This site on the target sets two chemical demands side by side. One part is a cluster of acidic side chains, mostly aspartates at a turn and the strand leading into it, which calls for positive charge and hydrogen-bonding groups. Beside it, strands expose small and medium greasy side chains, with a glutamate at the edge, and these call for close, nonpolar packing. A binder must meet both demands with neighboring loops, and water competes for every charge it leaves unpaired.

The target was a DUF2185 domain-containing protein from Burkholderia, and the binder was a nanobody, a single antibody domain that makes contact largely through three loops, CDR1 to CDR3. The structures were computed models, and every verdict on binding was likewise a prediction, drawn from a score of the modeled interface and not from an experiment. Residues are numbered sequentially along each chain as shown, not by an antibody scheme.

Target sequence: MATREWPFPDPQNVAVIADKRILQGQDWIAYVSHDRDDGMWQFHANRTEPLNENDASVVSLKNVTDIDSTVFALSNLPVGWHAWRSSRNSEWKTAENKDC

Starting nanobody, the first parent sequence: QVQLVESGGGLVQAGGSLRLSCAASGRSVSDFTIGWFRQAQGKEREFVATIKRKGRRAYYTNSVKGRFTISRDDATNTVYLQMNSLKPEDTAIYYCAAYDTSSGSRSMNEDGVDYWGQGTQVTVSS

Backbone model:
């Protein structure tokens, strides 16, 4: 049986920042950034306020993709770019993140 | 030439505290995102904590969150890991790691780290 090919240039075990609400299955991934300064991925839930340190945990990228495989569509999101969507079922919108 | 030197490890009883230091030379710690990794005997090296280059926001693996605090002092060119409420499962060699944005490296894992320290042993007895 063929395994799913890993489409990210990052290894499966790369450390990423993820919103605890996503990790606990309490919300969906609404925002993703691929940070310019260090290449870190961040996965945020649908929040009205910026994610703070206490709202996030570091996990593997594989853990995030296991929770929500729709992020595979962002495997080619360049460093320094970010993505957002209005619902779990919406297509991702992407742009260069000028703030990062 | 960038070098990272860890210190502050040792033997401590469960419930105790230690403060690890990662002293950098050659370049400023403000040029890097800095992380701590640890490796217990017989296990793979695992992420512990990071302090981001911009904004200095800190992030932790879940098992240490609330007990460990990472901080950066640009004036002394040193990153610290304050470890409180230590448990036997925290026993490991702790490594300081730096991600250099100018090197083209794009991942914060063992393979993406540009500079490693030599490690400092932390042993937590029950």
């Amino acid at each position: 049986m063929a395994t799913r090919e890993w489409p990210f240039p990052d290894p499966q075990n790369v450390a990423v920042i993820a919103d605890k609400r996503i990790l606990q299955g309490q919300d969906w991934i609404a925002y993703v950034s691929h940070d310019r300064d260090d290449g870190m991925w961040q996965f945020h839930a649908n929040r009205t306020e910026p994610l703070n340190e206490n709202d996030a945990s570091v996990v593997s990228l594989k853990n995030v993709t296991d929770i929500d495989s729709t992020v595979f569509a962002l495997s080619n999101l360049p460093v320094g770019w970010h993505a957002w969507r209005s619902s779990r079922n919406s297509e991702w919108k992407t742009a260069e993140n000028k703030d990062c | 030439q960038v070098q990272l030197v860890e210190s502050g490890g040792g033997l401590v009883q469960a419930g105790g505290s230690l403060r690890l230091s990662c002293a950098a030379s050659g370049r400023s710690v403000s040029d890097f995102t800095i992380g701590w990794f640890r490796q217990a005997q017989g296990k793979e090296r695992e992420f512990v904590a990071t302090i981001k280059r911009k904004g200095r926001r800190a992030y932790y693996t879940n098992s240490v969150k609330g007990r460990f605090t990472i901080s950066r002092d640009d004036a002394t060119n040193t990153v610290y890991l304050q470890m409180n409420s230590l448990k036997p499962e925290d026993t490991a060699i702790y490594y300081c790691a730096a991600y250099d944005t100018s090197s083209g490296s794009r991942s914060m894992n063992e393979d993406g780290v540009d500079y490693w320290g030599q490690g400092t042993q932390v042993t937590v007895s029950s």

The first mutant carried R57Y, in CDR2. In the parent sequence, the binder's Arg57 packed on the target's Glu53, and its side chain hydrogen-bonded to the backbone of Leu51. The mutation exchanged a long, charged chain for an aromatic ring with a hydroxyl. It was predicted to impair binding severely, and the parent sequence was kept. The model gave no reliable placement for Tyr57, so no contacts can be read from it; poor accommodation of the rigid ring is one possible reason.

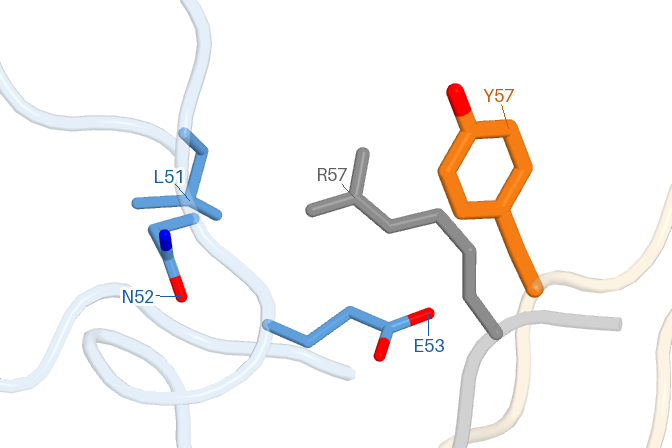
R57Y in close-up, with the old side chain in gray, the new one in orange and the target's Leu51, Asn52 and Glu53 in blue. Here and below, any dashes link polar atoms that lie close in one sampled model; the description keeps to bonds found in a majority of the models.

Next came M108L, in CDR3. Met108 of the binder packed on the target's Met40 and paired backbone to backbone with Ala15. Leucine is also greasy, but branched and less flexible. By the score the mutant was inferior, and the parent sequence stayed. Leu108 still packed on Met40 and added Asp38, but the backbone pairing with Ala15 was gone, as was a hydrogen bond from the binder's Ser107 to Asp10. The branched side chain probably fitted less well here, despite its similar polarity.

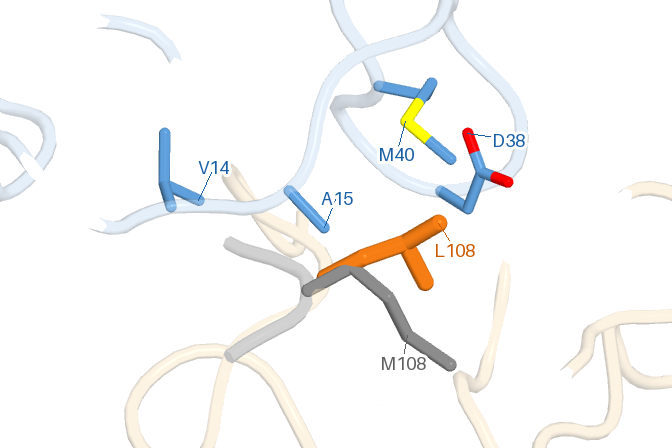
M108L in close-up, with the target's Val14, Ala15, Asp38 and Met40.

The mutation K52N changed a CDR2 lysine that formed salt bridges with the target's Asp35 and Asp38 and packed on Asp38. Asparagine is polar but shorter and uncharged. Predicted binding was greatly reduced, so Lys52 remained. The mutant's interface was not modeled with confidence, and its new contacts are unknown. Loss of the positive charge facing two aspartates is the likely reason.

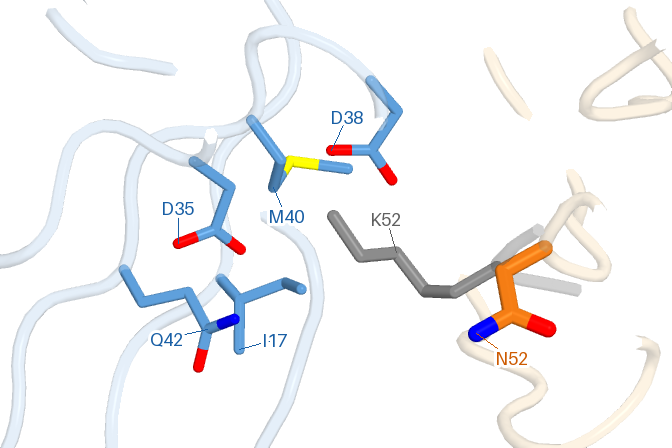
K52N in close-up, with the target's Ile17, Asp35, Asp38, Met40 and Gln42.

R56N, also in CDR2, altered an arginine that made only marginal contact with the target's Glu53. The mutation removed its charge and much of its length. Predicted binding was essentially unchanged, and the parent sequence was retained. Asn56 touched Glu53 just as lightly, while the binder's Tyr59 gained packing on that glutamate. A side chain with so little contact probably had little to lose.

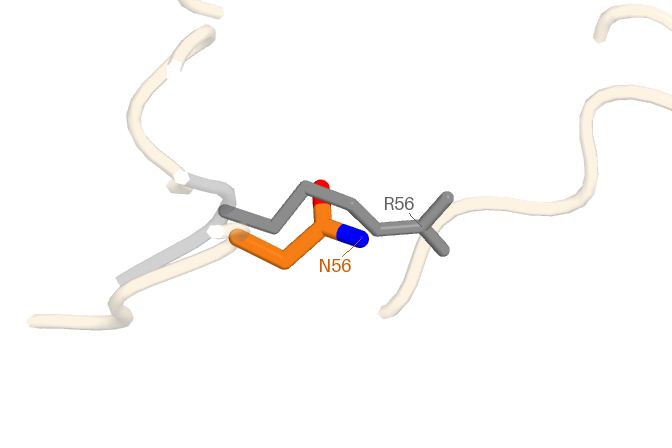
R56N in close-up; no target residue lies near enough to be drawn.

In CDR1, Thr33 packed on the target's Asp38. The mutation T33H replaced this small, hydroxyl-bearing side chain with a larger imidazole ring. The mutant was predicted to bind far less well than the parent sequence, which was carried on. His33 had no dependable modeled position, so its contacts cannot be compared. Its extra bulk may have been hard to fit.

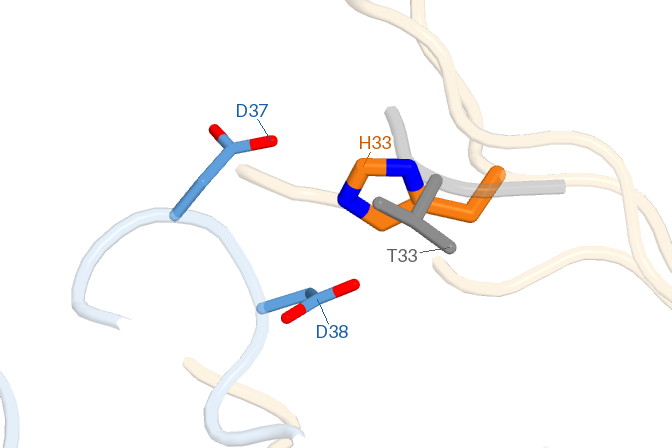
T33H in close-up, with the target's Asp37 and Asp38.

A second mutant at this position, T33D, was made from the same parent sequence, with Thr33 still packing on Asp38. Aspartate is closer to threonine in size but brings a negative charge. It too was far inferior by the score, and Thr33 was kept. Again the modeled interface was too uncertain to yield contacts. Here repulsion between the new carboxylate and the target's aspartates is the likely reason.

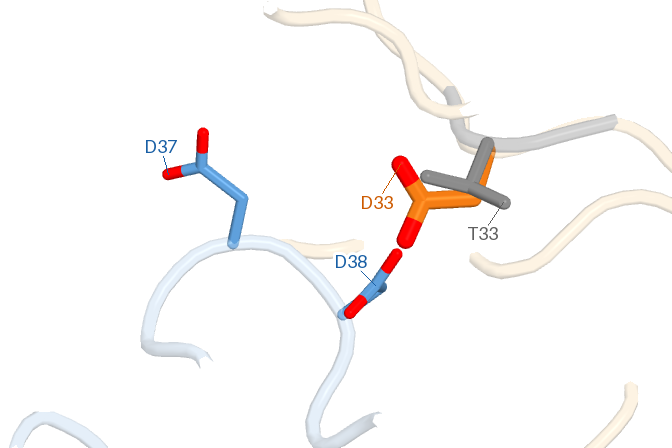
T33D in close-up, laid onto the earlier design's pose, with the target's Asp37 and Asp38.

A58L enlarged a small CDR2 side chain. Ala58 had met the target's Glu53 through a hydrogen bond from its own backbone, not its side chain. The leucine mutant was predicted to impair binding, and the parent sequence stood. No trustworthy arrangement emerged for Leu58. The larger greasy group may have crowded the backbone contact with Glu53, though the model cannot confirm it.

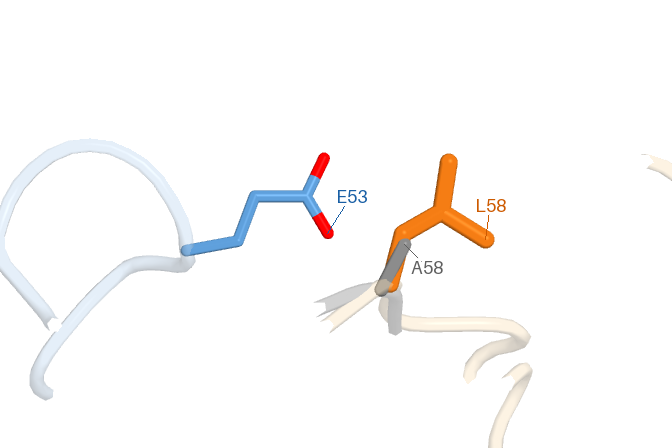
A58L in close-up, with the target's Glu53.

R53K was a conservative mutation in CDR2: Arg53 formed a salt bridge with the target's Asp37, and lysine keeps the positive charge on a different head group. Predicted binding was about the same, and the parent sequence kept its arginine. Lys53 made only slight contact with Asp37, without the modeled salt bridge. Its retained charge may have compensated, since it still lay near acidic residues.

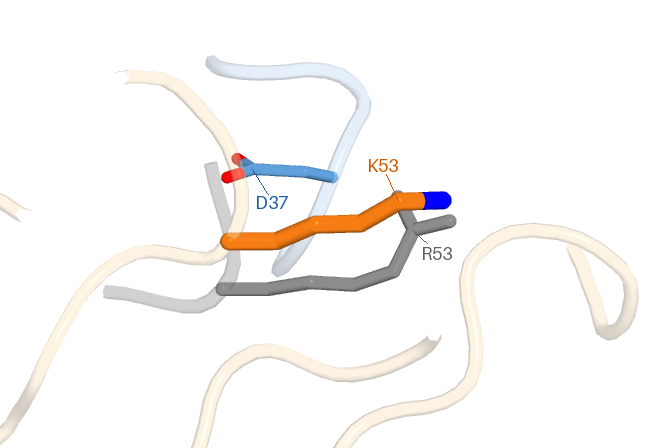
R53K in close-up, with the target's Asp37.

Tyr59, at the end of CDR2, packed on the target's Ile17 and Ala56. The mutation Y59E put a charged carboxylate in place of the aromatic ring. It was predicted to impair binding severely, so Tyr59 remained in the parent sequence. The model offered no firm contacts for Glu59. A negative charge is poorly suited to a nonpolar surface, and the target's own Glu53 is close by.

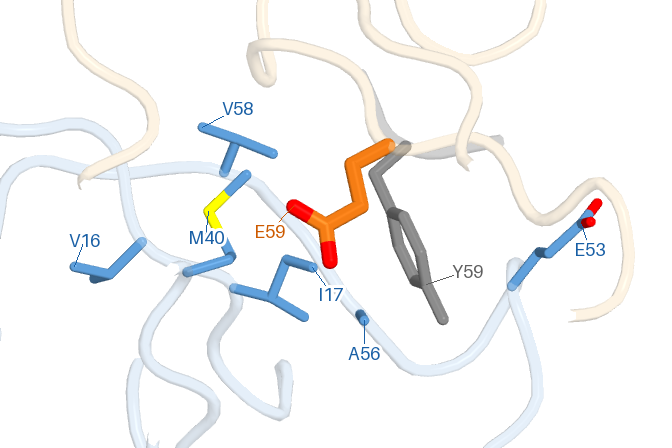
Y59E in close-up, laid onto the earlier design's pose, with the target's Val16, Ile17, Met40, Glu53, Ala56 and Val58.

R57L returned to the arginine that packed on Glu53 and hydrogen-bonded to the backbone of Leu51. Leucine could offer neither charge nor hydrogen bond. Even so, predicted binding was nearly unchanged, and the parent sequence was kept. Leu57 still packed on Glu53, though the bond to Leu51 was lost. The positive charge therefore seems dispensable here, and its loss alone is unlikely to explain the poor result of R57Y.

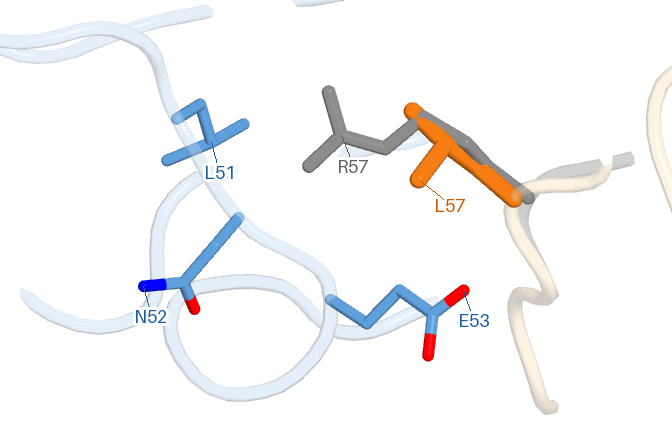
R57L in close-up, with the target's Leu51, Asn52 and Glu53.

T101P moved to CDR3, where Thr101 packed on the target's Asp37. Proline gives up the hydroxyl and restricts the backbone. The mutant was predicted to improve binding by a large margin and became the new parent sequence. Pro101 still packed on Asp37. Elsewhere, the binder's Glu44 gained a hydrogen bond to Asn13, Tyr59 gained packing on Glu53 and Tyr99 on Asp37, while Arg57 lost its packing on Glu53. A stiffer loop, better held in its binding shape, is a plausible reason.

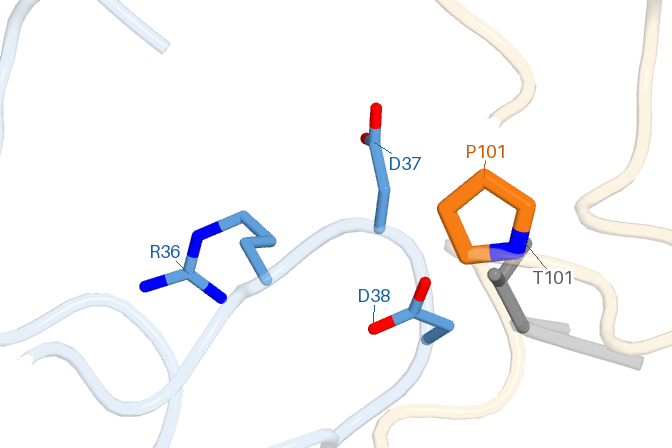
T101P in close-up, with the target's Arg36, Asp37 and Asp38.

With Pro101 in place, A58T revisited the alanine whose backbone hydrogen-bonded to Glu53. Threonine adds a modest branch and a hydroxyl. By the score this mutant was superior, and it became the parent sequence. Thr58 kept the backbone bond and added a side-chain hydrogen bond to Glu53. Arg57 regained its packing on that glutamate, and the side chain of Lys65 gained a bond to the backbone of Asn54. The added hydroxyl, on a side chain smaller than leucine, probably helped.

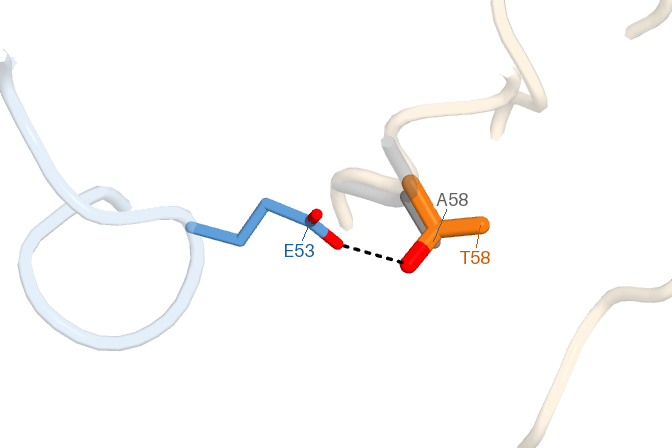
A58T in close-up, with the target's Glu53.

The mutation G104D was in the middle of CDR3, where Gly104 only grazed the target's Val79. It gave a residue without a side chain a negatively charged one. Predicted binding was reduced, and the parent sequence held. Asp104 found no lasting contact. The binder also lost the Lys65 bond to Asn54, the Tyr99 packing on Asp37 and the Arg106 packing on His34. Extra negative charge probably suits this acidic site poorly, although lost loop flexibility could also have contributed.

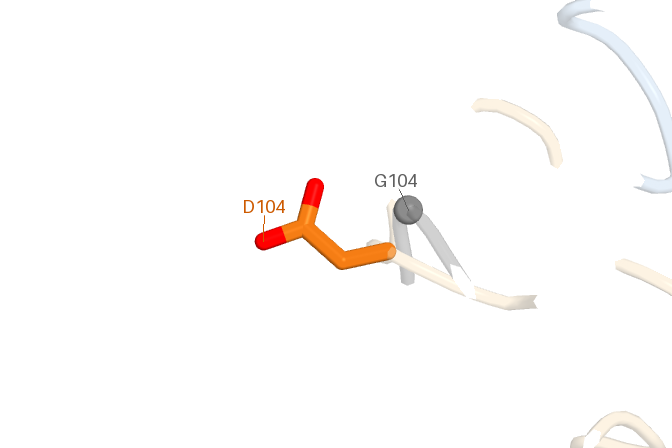
G104D in close-up; no target residue lies near enough to be drawn.

M108V tested Met108 again, now packed on the target's Met40 in the current parent sequence. Valine is greasy too, but shorter and branched. The mutant was far inferior by the score, and methionine was retained. Val108 still reached Met40, and Asn109 gained packing on Pro11. However, Thr33 lost its hydrogen bond to Asp38, and Lys52 lost both its salt bridge with Asp35 and its packing on Asp38. The shorter side chain probably filled the space less well, with effects spreading to the polar contacts.

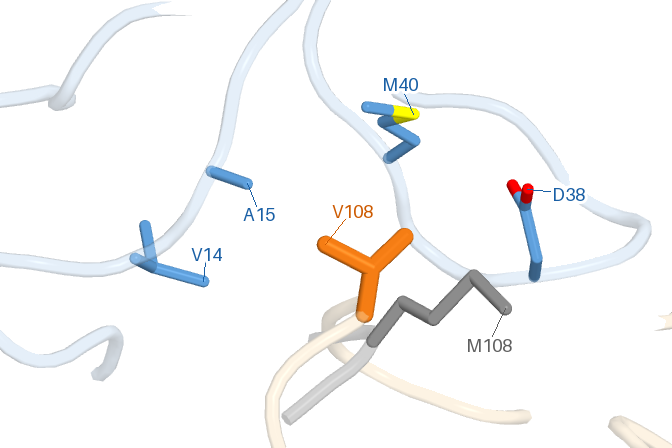
M108V in close-up, with the target's Val14, Ala15, Asp38 and Met40.

Y99I replaced a CDR3 tyrosine that packed on the target's Asp37, Asp38 and Gly39. Isoleucine is smaller and has no aromatic ring or hydroxyl. The mutant was predicted to improve binding and became the parent sequence. Ile99 itself packed only on Asp38, but its neighbors rearranged. Arg106 gave up its salt bridge with Asp10, its packing on Pro9 and its backbone bond to His34; its side chain now bonded to the backbone of Arg36 and packed on Asp38. Ser107 gained a backbone-to-backbone bond with Asp38. The smaller side chain may have made room for this shift.

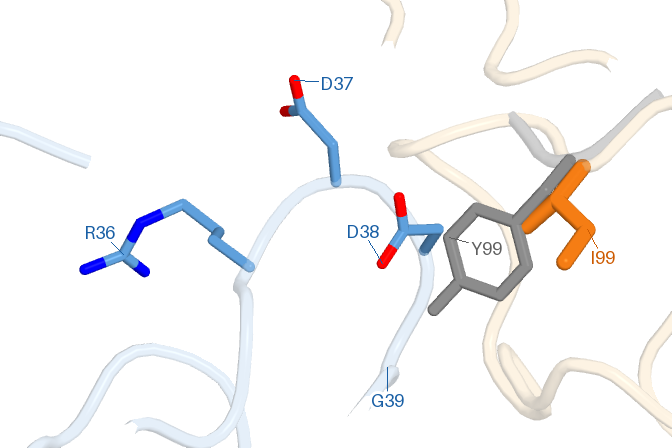
Y99I in close-up, with the target's Arg36, Asp37, Asp38 and Gly39.

T33I went back to CDR1, where Thr33 now both hydrogen-bonded to and packed on Asp38. Isoleucine keeps the branched shape but not the hydroxyl. Predicted binding was sharply reduced, so the threonine stayed. Ile33 kept the packing alone. Asn109 gained a hydrogen bond and packing on Asn13, yet Thr58 lost its side-chain bond to Glu53, Lys65 its bond to the backbone of Asn54, and Ile99 its packing on Asp38. Loss of the hydroxyl beside an aspartate is the likely cause.

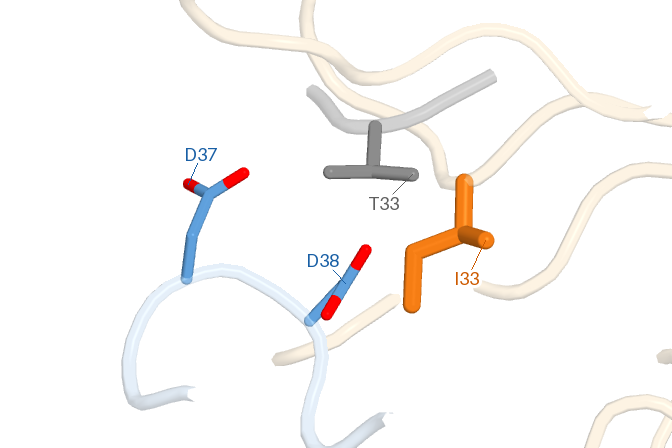
T33I in close-up, with the target's Asp37 and Asp38.

Y59M offered a flexible, nonpolar side chain in place of the tyrosine that packed on Ile17, Glu53 and Ala56. The mutation was predicted to impair binding severely, and Tyr59 was kept. Met59 packed on Ile17 alone. Ser107 gained a hydrogen bond to Asp10, Met108 packing on Asp38 and Asn109 packing on Pro11. Against these, Arg57 lost its packing on Glu53, Tyr60 its backbone pairing with Val58, and Lys65 its bond to Asn54. Greasiness alone probably could not replace the broad aromatic ring.

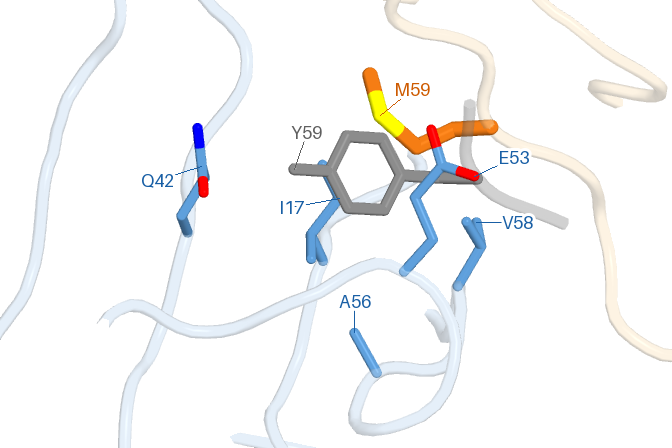
Y59M in close-up, with the target's Ile17, Gln42, Glu53, Ala56 and Val58.

I99F put an aromatic ring back at position 99, this time without tyrosine's hydroxyl, in place of the isoleucine that packed on Asp38. The mutant was inferior by the score, and the parent sequence kept Ile99. Phe99 still packed on Asp38, and Lys54 gained a bond to the backbone of the target's Asp99. Arg106 returned to Pro9 and to a backbone bond with His34. Thr58 lost its side-chain bond to Glu53, and Lys65 lost its packing on, and its bond to, Asn54. The larger ring probably fitted this loop less well than isoleucine.

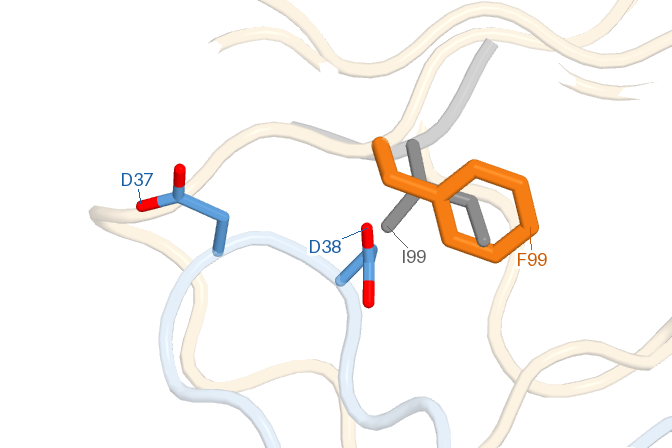
I99F in close-up, with the target's Asp37 and Asp38.

The best design overall was therefore the parent sequence carrying A58T/Y99I/T101P, which was predicted to bind far better than the starting nanobody.

Final nanobody: QVQLVESGGGLVQAGGSLRLSCAASGRSVSDFTIGWFRQAQGKEREFVATIKRKGRRTYYTNSVKGRFTISRDDATNTVYLQMNSLKPEDTAIYYCAAIDPSSGSRSMNEDGVDYWGQGTQVTVSS

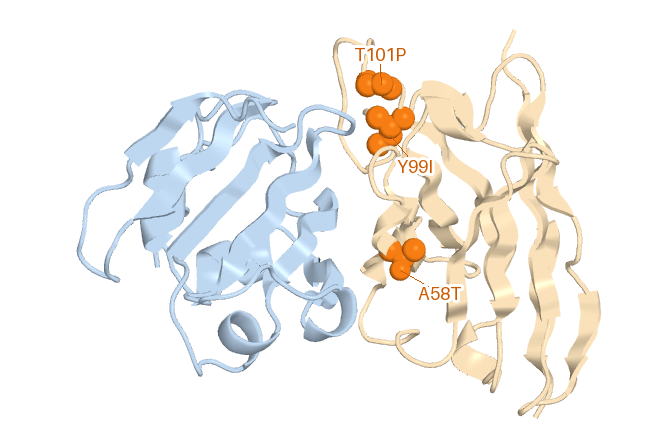
The whole final complex, with the target in pale blue, the binder in pale orange and the side chains that differ from the start as orange spheres.

For this target, the predictions favor a binder that meets the aspartates with positive charge and a small hydroxyl, and the strands with well-shaped nonpolar groups. Lys52 should keep its charge opposite Asp35 and Asp38; asparagine was a poor substitute. At position 53, arginine and lysine scored alike, so a basic residue seems sufficient, though no neutral one was tried. Position 33 favored threonine over a bulkier ring, a negative charge or a greasy branch.

On the nonpolar side, Tyr59 was best left aromatic, and Met108 outperformed both shorter or branched replacements. Position 58 favored threonine, which could bond to Glu53, over alanine and the larger leucine. In CDR3, proline at 101 brought the largest predicted gain, and isoleucine at 99 was preferred to either aromatic tried; in both cases contacts shifted elsewhere, so the causes remain uncertain. Position 57 tolerated leucine but not tyrosine, and position 56 mattered little. What to avoid, on this evidence, is added negative charge, which scored poorly at 33, 59 and 104, and bulk where the loops sit close to the target. Phe47 and Lys65 also made modeled contacts, but neither was varied, so their importance is untested.